Target, an archaeal dihydroneopterin aldolase: MAENTITERDNVFFEAGIKLGALYHQFTGSPVSLKTVESLETAIAQSISVQPCVEQITVSIDRDMVRSKLNDEFGYCELEGRMLNVQIDVKYGSVRAHVSMEFNKELDYPLMKIDKVY

Starting binder, a nanobody: QVQLQESGGGLVQAGGSLRLSCTTSGRTSDGFLLSWFRQAPGEEREFVGAIAWDGDFPYYADSVKGRFTISRDNAKNTFYLQMNSLKTEDTAVYYCAASKPRGGRIINGDQYWGQGTQVTVSS

Computed backbone of the complex, before any changes:
Amino acid sequence: MAENTITERDNVFFEAGIKLGALYHQFTGSPVSLKTVESLETAIAQSISVQPCVEQITVSIDRDMVRSKLNDEFGYCELEGRMLNVQIDVKYGSVRAHVSMEFNKELDYPLMKIDKVY
Amino acid sequence: QVQLQESGGGLVQAGGSLRLSCTTSGRTSDGFLLSWFRQAPGEEREFVGAIAWDGDFPYYADSVKGRFTISRDNAKNTFYLQMNSLKTEDTAVYYCAASKPRGGRIINGDQYWGQGTQVTVSS
Repeated sequence: MAENTITERDNVFFEAGIKLGALYHQFTGSPVSLKTVESLETAIAQSISVQPCVEQITVSIDRDMVRSKLNDEFGYCELEGRMLNVQIDVKYGSVRAHVSMEFNKELDYPLMKIDKVY
Repeated sequence: QVQLQESGGGLVQAGGSLRLSCTTSGRTSDGFLLSWFRQAPGEEREFVGAIAWDGDFPYYADSVKGRFTISRDNAKNTFYLQMNSLKTEDTAVYYCAASKPRGGRIINGDQYWGQGTQVTVSS
């Protein structure tokens, strides 16, 4: 009976996954430049911060990668998942989780993972 | 300290247009991101779009892209949401918000909000 109960721990991970997936889907492809990168970080963070269960979010976009991909004529590029470093603290009931998204070079993939539950 | 006031809401027929205004007070011209959100009855608050203080690259939610435009008038301390090709699902209370970028870090409740203005789109 206890093995089949959906717990607050199960739900906090589900909510965290939804937030990371929504962030990735909504914002990849957005135009970004070195002048606007801080504003985009803030827009992403603000968009997710209002969602249920979110206590804190930090969004960092790799400026070196943005610089390397800029269009010489216009000075902007499109945001890619590999540029994102995201950390979210979520809470469901009495359970909290810290989750992240960061590019993993070995997998060639922006890896989303659970860092800590408490 | 930042205070925000929305105006321009109302009733409009589907396919119509409406422009919302958000007048700001305090130091909103320096480093603030200005945003629009909306909330329909029984729904969670949803991001609509945002504009940096220089206005070069506004950002939009997919659901409004191509139909809504955000702009600013720094002389009037006002930013706008121009809503075109309105649909009944755009019916909501619209809120403007301001946040100071802090390297992309946001703590829930760490933004300034207006009181909201109702937009109703009838078929």

The site combines a helical face of the target, running from Thr36 to Val50, with a neighbouring strand from Glu55 to Val59. The nanobody covers the helix with residues from its framework and all three binding loops, CDR1, CDR2 and CDR3. CDR3 also lies along the strand, joined to it by backbone hydrogen bonds. Residues are numbered sequentially along each chain, without an antibody numbering scheme.

All structures here are predicted, and every outcome is computed from them rather than measured. Each candidate is made from, and compared with, the best design so far, called the parent sequence.

## Candidate 1

What does A97L+I106H do in CDR3?

Result: The pair underperforms heavily in silico. In the parent, binder Ala97 only grazes target Gln46, while Ile106 rests against target Ala45 and Ser49 and pairs its backbone with Ile57. Leucine adds bulk and histidine brings a polar ring, but the candidate has no reliable predicted pose, so neither can be singled out.

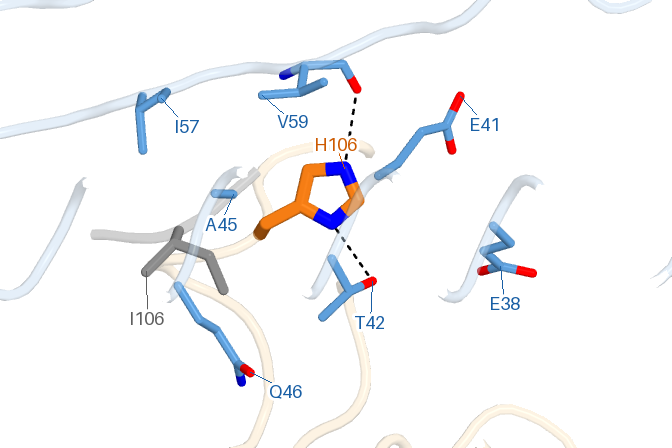
The I106H mutation, with the old side chain in gray, the new one in orange and target residues, including Ala45, Gln46 and Ile57, in blue. Here and below, any dashes link polar atoms that lie close in one sampled model; only those that persist from model to model count as bonds in the text.

## Candidate 2

How does I106L+Q111T compare with the parent sequence?

Result: It underperforms by a wide margin in silico. Binder Gln111 originally lies against target Gln46 and hydrogen-bonds to Ser49. Threonine may be too short to keep that bond, and leucine changes the branching at 106 beside the same helix. The new complex is too uncertain to confirm either idea.

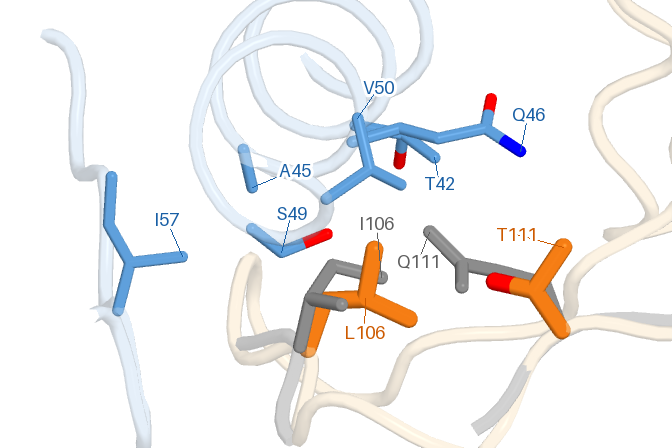
I106L+Q111T beside target Ala45, Gln46, Ser49 and Ile57.

## Candidate 3

What follows from D54Q in CDR2?

Result: This candidate underperforms in silico. Binder Asp54 forms a salt bridge with target Lys35, which neutral glutamine cannot reproduce. Losing the charge is a plausible cause, although the glutamine cannot be placed with confidence.

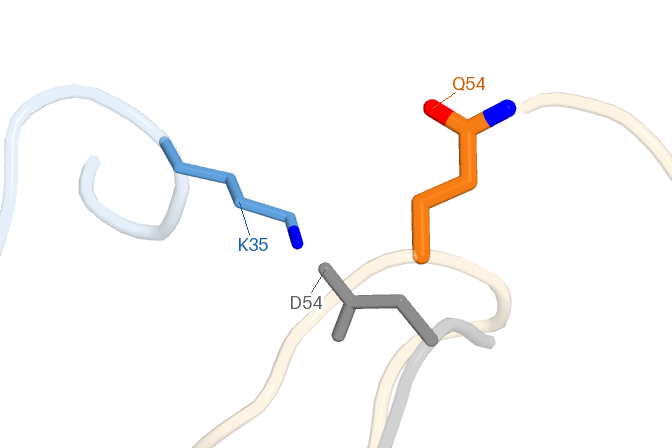
D54Q next to target Lys35.

## Candidate 4

How does the design respond to G104I?

Result: In silico, it underperforms severely. The backbone of binder Gly104 hydrogen-bonds to that of target Val59, and no dependable pose emerges with isoleucine. Glycine fits tight spaces and adopts backbone angles that other residues resist, so a branched side chain may keep the loop from meeting the strand.

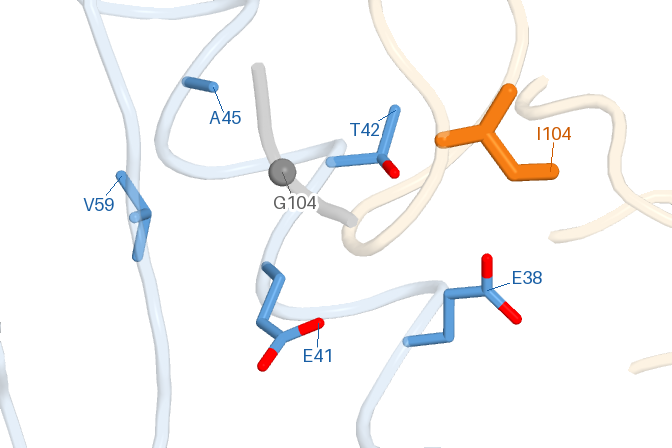
G104I laid onto the parent's pose, near target Glu41, Thr42 and Val59.

## Candidate 5

What is the effect of S35H+I106T?

Result: The combination underperforms the parent in silico. Binder Ser35 hydrogen-bonds to target Gln46, where a histidine ring could be cramped. Threonine keeps isoleucine's branching at 106 but would bring a hydroxyl toward target Ala45. Both explanations are tentative because the binder's placement is unresolved.

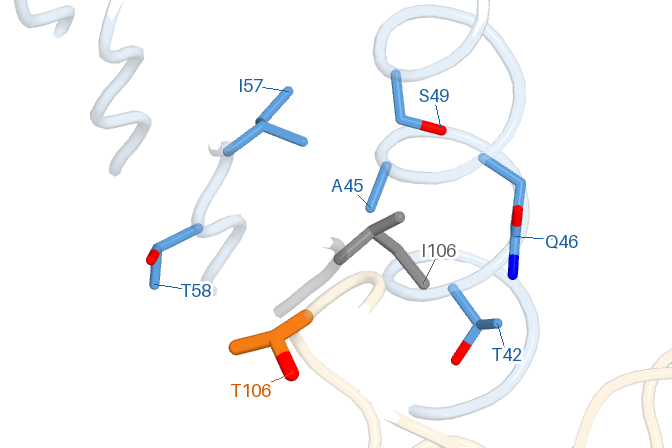
I106T among target Ala45, Gln46, Ser49 and Ile57.

## Candidate 6

Where does S35G+F57N leave the design?

Result: It greatly underperforms in silico. Glycine removes the hydroxyl that binder Ser35 offers target Gln46, and asparagine replaces the ring of binder Phe57, which sits against target Pro31, Thr36 and Tyr76. Either loss could matter, and there is no trustworthy pose to show what remains.

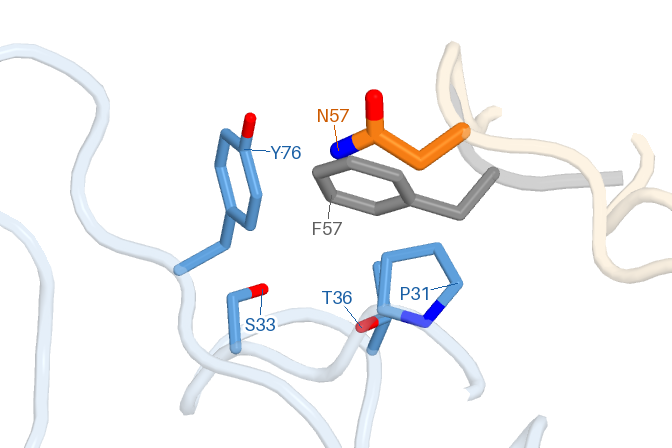
F57N with target Pro31, Ser33, Thr36 and Tyr76.

## Candidate 7

What happens with D54Q+I106N?

Result: These mutations underperform sharply in silico. They remove the charge facing target Lys35 and the hydrocarbon side chain facing Ala45 and Ser49, and the pose becomes uncertain. Since D54Q alone costs less, I106N appears to add its own penalty, perhaps because an amide is costly to bury here.

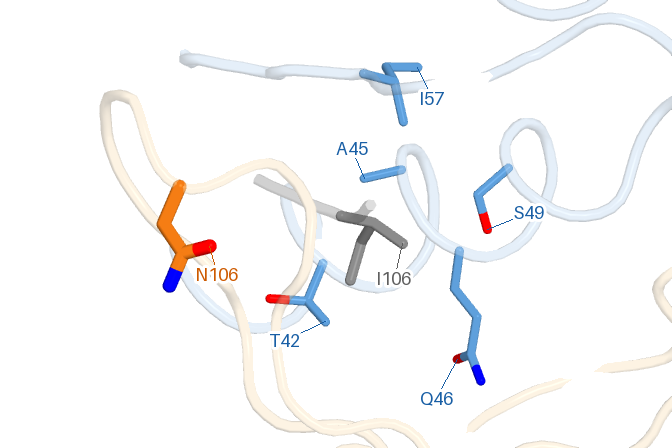
I106N superimposed on the parent's pose, with target Ala45, Ser49 and Ile57.

## Candidate 8

How does I106V+Q111I fare?

Result: It outperforms the parent in silico, and both mutations are carried forward. Binder Val106 keeps the backbone bond to target Ile57 and the packing against Ala45 and Ser49, and now meets Gln46 too. Binder Ile111 gives up the hydrogen bond to target Ser49 but stays against Gln46.

Elsewhere, binder Ser99 gains a hydrogen bond to target Gln46, while binder Tyr59 loses contact with target Ser30. Compact nonpolar side chains seem to suit this part of the helix, though the gain cannot be assigned to either mutation alone.

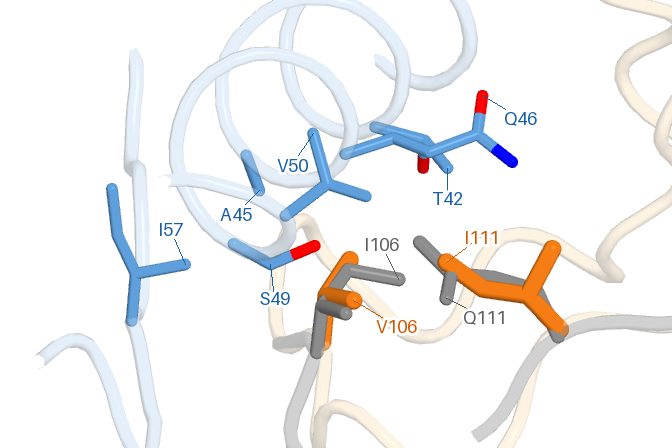
I106V+Q111I beside target Ala45, Gln46, Ser49 and Ile57.

## Candidate 9

What does G104P do to the new parent sequence?

Result: The candidate underperforms drastically in silico. Where binder Gly104 pairs with target Val59, proline restricts the backbone and removes its amide hydrogen. No reliable pose is found. As with isoleucine, the loop may miss glycine's small size and flexibility.

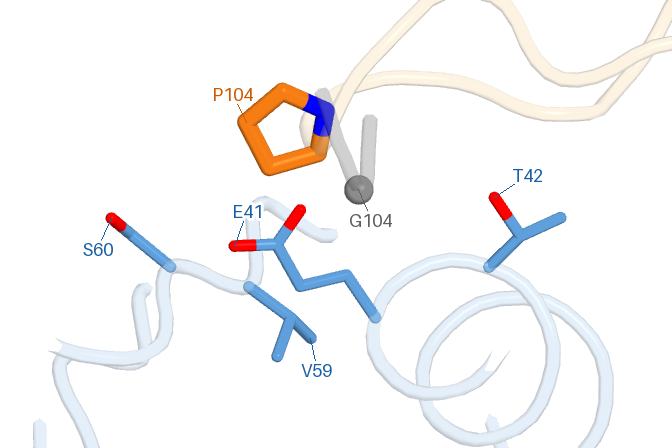
G104P near target Glu41, Thr42, Val59 and Ser60.

## Candidate 10

What comes of V106P?

Result: Proline underperforms valine in silico. Binder residue 106 loses its backbone bond to target Ile57 and its packing on the helix, touching Gln56 instead. Binder Arg105 and Ile107 both lose their contacts with that glutamine.

In CDR2, Asp54 gains a backbone hydrogen bond to target Lys35 and Tyr59 returns to target Ser30, evidently without making up the difference. Proline cannot donate a backbone hydrogen bond, which probably upsets the strand pairing.

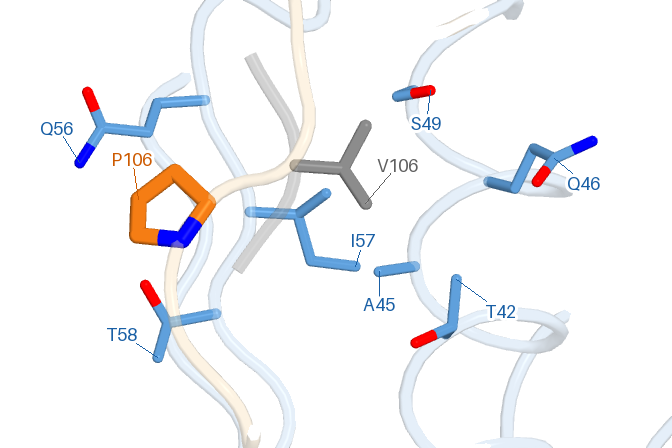
V106P with target Ala45, Ser49, Gln56 and Ile57.

## Candidate 11

How does R102V+V106I compare?

Result: It underperforms substantially in silico. Binder Arg102 has no consistent target contact, and isoleucine at 106 packs against the helix in the starting design, so the old contacts do not explain the drop. The candidate yields no dependable pose to separate the two mutations.

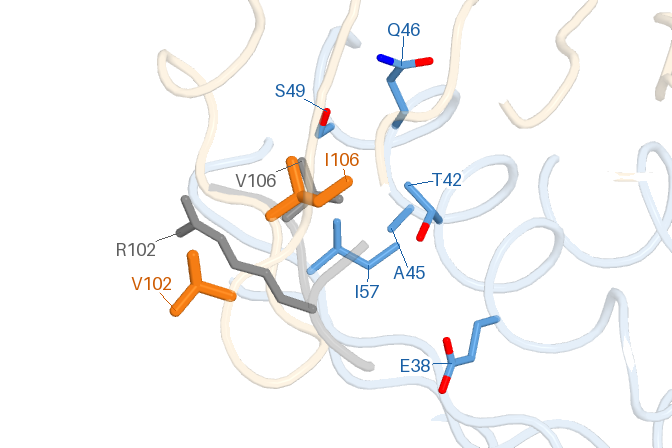
R102V+V106I with target Glu38, Thr42, Ala45 and Ile57.

## Candidate 12

What is the outcome of G104M+N108I?

Result: In silico, the pair underperforms by a large margin. Binder Gly104 bonds to the backbone of target Val59, whereas Asn108 in this parent only brushes target Ser49, Val54 and Glu55. The new contacts cannot be read reliably. The earlier mutations at 104 make the loss of glycine a likely contributor, but N108I may also play a part.

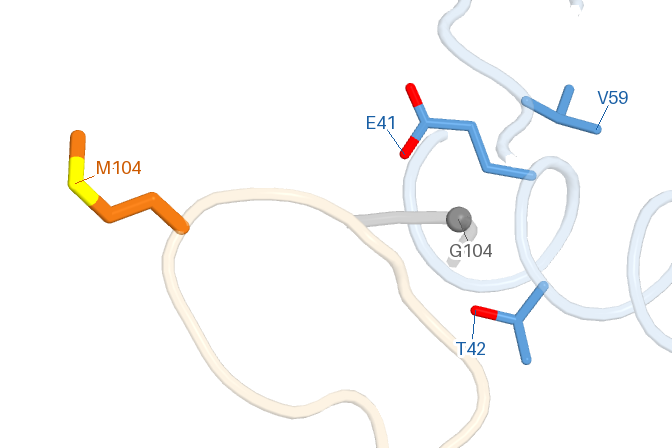
G104M overlaid on the parent's pose, beside target Glu41, Thr42 and Val59.

## Candidate 13

How does Y59N+V106W affect the design?

Result: The design underperforms its parent in silico. Binder Tyr59 packs against target Ser39 and Leu40, while its replacement only skims Ser30 and Leu40. Binder Trp106 keeps the backbone bond to target Ile57 and both touches and hydrogen-bonds to Ser49, but no longer packs against Ala45 or Gln46.

Binder Asp56 also loses contact with target Lys35, as does binder Ile107 with target Gln56. Poorer packing at either mutated position may outweigh the added hydrogen bond.

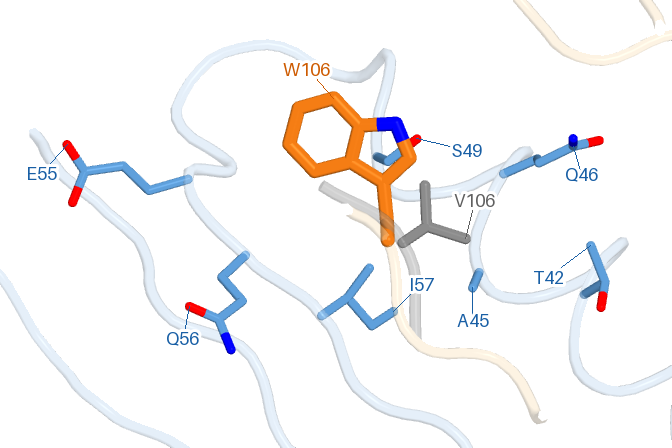
V106W among target Ala45, Ser49, Gln56 and Ile57.

## Candidate 14

What does P101M do in CDR3?

Result: It outperforms the parent by a wide margin in silico and is carried forward. Binder Pro101 lies against target Glu38 and Thr42, and methionine keeps both contacts while reaching Ser39. Binder Leu33 now also meets target Ser39, Arg105 settles against target Thr58, and Asn108 hydrogen-bonds to the backbone of target Val54.

The long, flexible side chain probably follows the helix surface more closely. Removing proline's constraint may also let the loop sit better along the strand.

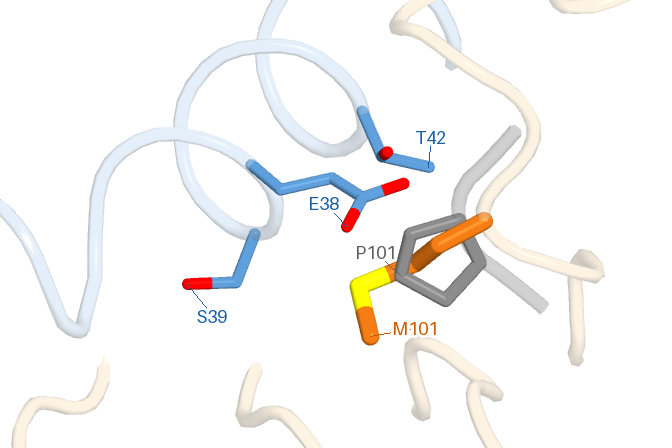
P101M next to target Glu38, Ser39 and Thr42.

## Candidate 15

How does R105Q fare against this parent sequence?

Result: Glutamine strongly underperforms arginine in silico. Binder Arg105 hydrogen-bonds to target Gln56 and rests on Thr58, whereas Gln105 makes only glancing contact with Gln56, Ile57 and Thr58. Binder Leu33 also loses its contact with target Ser39. Arginine's reach may be what allows it to pack and hydrogen-bond at once.

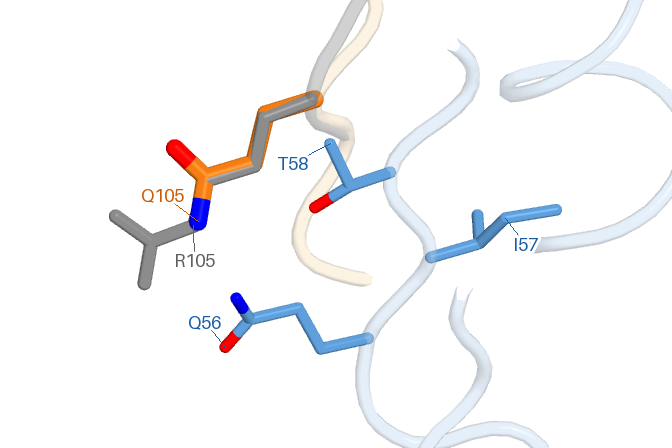
R105Q alongside target Gln56, Ile57 and Thr58.

## Candidate 16

What follows from S99R?

Result: This mutation underperforms severely in silico. Binder Ser99 hydrogen-bonds to target Gln46, a residue already surrounded by other binder side chains. A long, charged arginine may not fit there, although the predicted complex is too uncertain to show a clash.

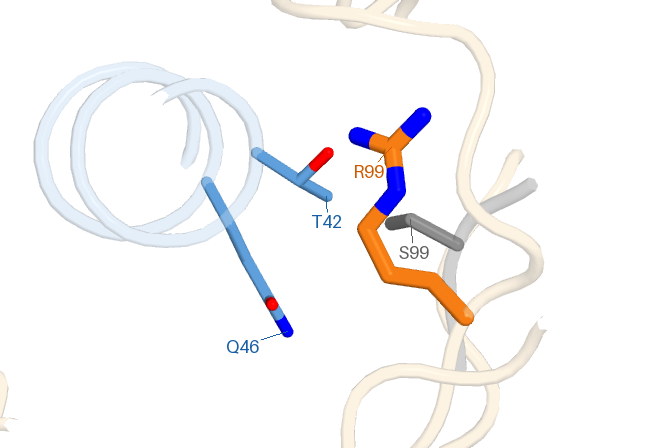
S99R near target Thr42 and Gln46.

## Candidate 17

What happens with S99V+I107S?

Result: The pair outperforms the parent in silico, and both mutations are kept. Binder Val99 gives up serine's hydrogen bond and only lightly touches target Thr42 and Gln46. Binder Ser107 replaces isoleucine's packing against target Gln56 with a hydrogen bond, and binder Arg105 gains packing on the same glutamine.

The hydrogen bond from 99 thus appears dispensable in this setting, suggesting that arginine's problem there is bulk or charge. A small polar residue at 107 may suit target Gln56, but neither mutation is tested alone.

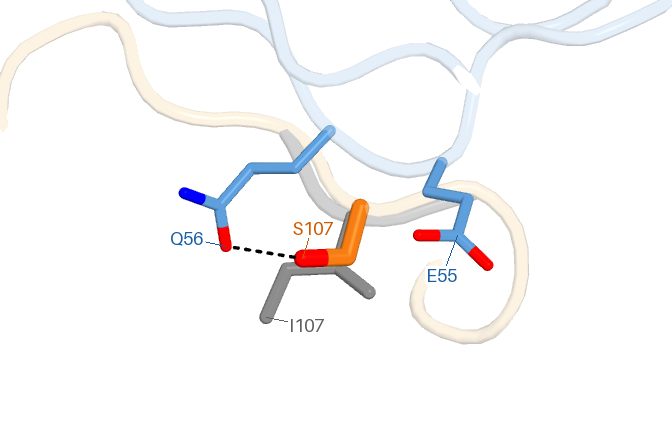
I107S beside target Glu55 and Gln56.

## The final design

The best design overall is candidate 17, which carries S99V+P101M+I106V+I107S+Q111I, all in CDR3. It far outperforms the starting nanobody in silico, and its interface is predicted with confidence.

Final sequence: QVQLQESGGGLVQAGGSLRLSCTTSGRTSDGFLLSWFRQAPGEEREFVGAIAWDGDFPYYADSVKGRFTISRDNAKNTFYLQMNSLKTEDTAVYYCAAVKMRGGRVSNGDIYWGQGTQVTVSS

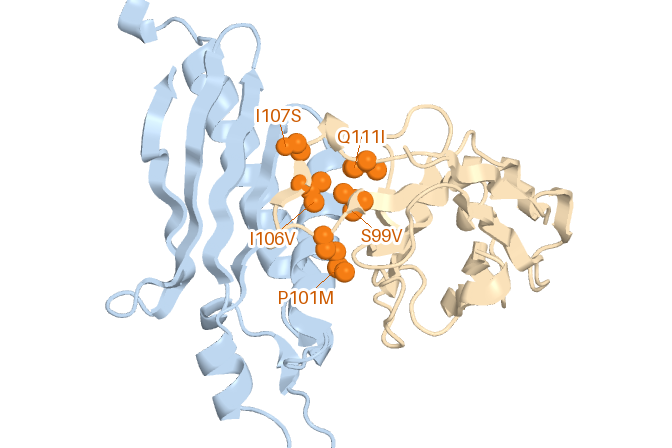
The whole final complex, with the target in pale blue, the binder in pale orange and the side chains that differ from the start as orange spheres.

## What this target wants

Along the target strand, the predictions favor backbone pairing, with binder Gly104, Val106 and Asn108 bonded to target Val59, Ile57 and Glu55, respectively. They prefer glycine at 104 and a compact nonpolar side chain at 106, which also faces the helix. Arginine at 105 reaches target Gln56 and Thr58, and serine at 107 offers Gln56 a small polar partner.

On the helix, the predictions favor a flexible methionine at binder position 101, spanning target Glu38, Ser39 and Thr42. Target Gln46 takes a hydrogen bond from binder Ser35 amid nonpolar Phe37, Val106 and Ile111, with Val99 nearby. The support for Val106 with Ile111, and for Val99 with Ser107, comes from paired mutations. Binder Leu33 and the aromatic Phe47, Phe57, Tyr59 and Trp113 cover more of this face.

The predictions disfavor replacing binder Gly104, shortening Arg105 to glutamine, or placing proline at 106 or arginine at 99. Neutralizing Asp54 is also unfavorable in the starting design, although its salt bridge is not among the final contacts. More tentatively, since the evidence comes from combined mutations, they argue against polar or bulky residues at 106 and against removing the aromatic rings at 57 and 59.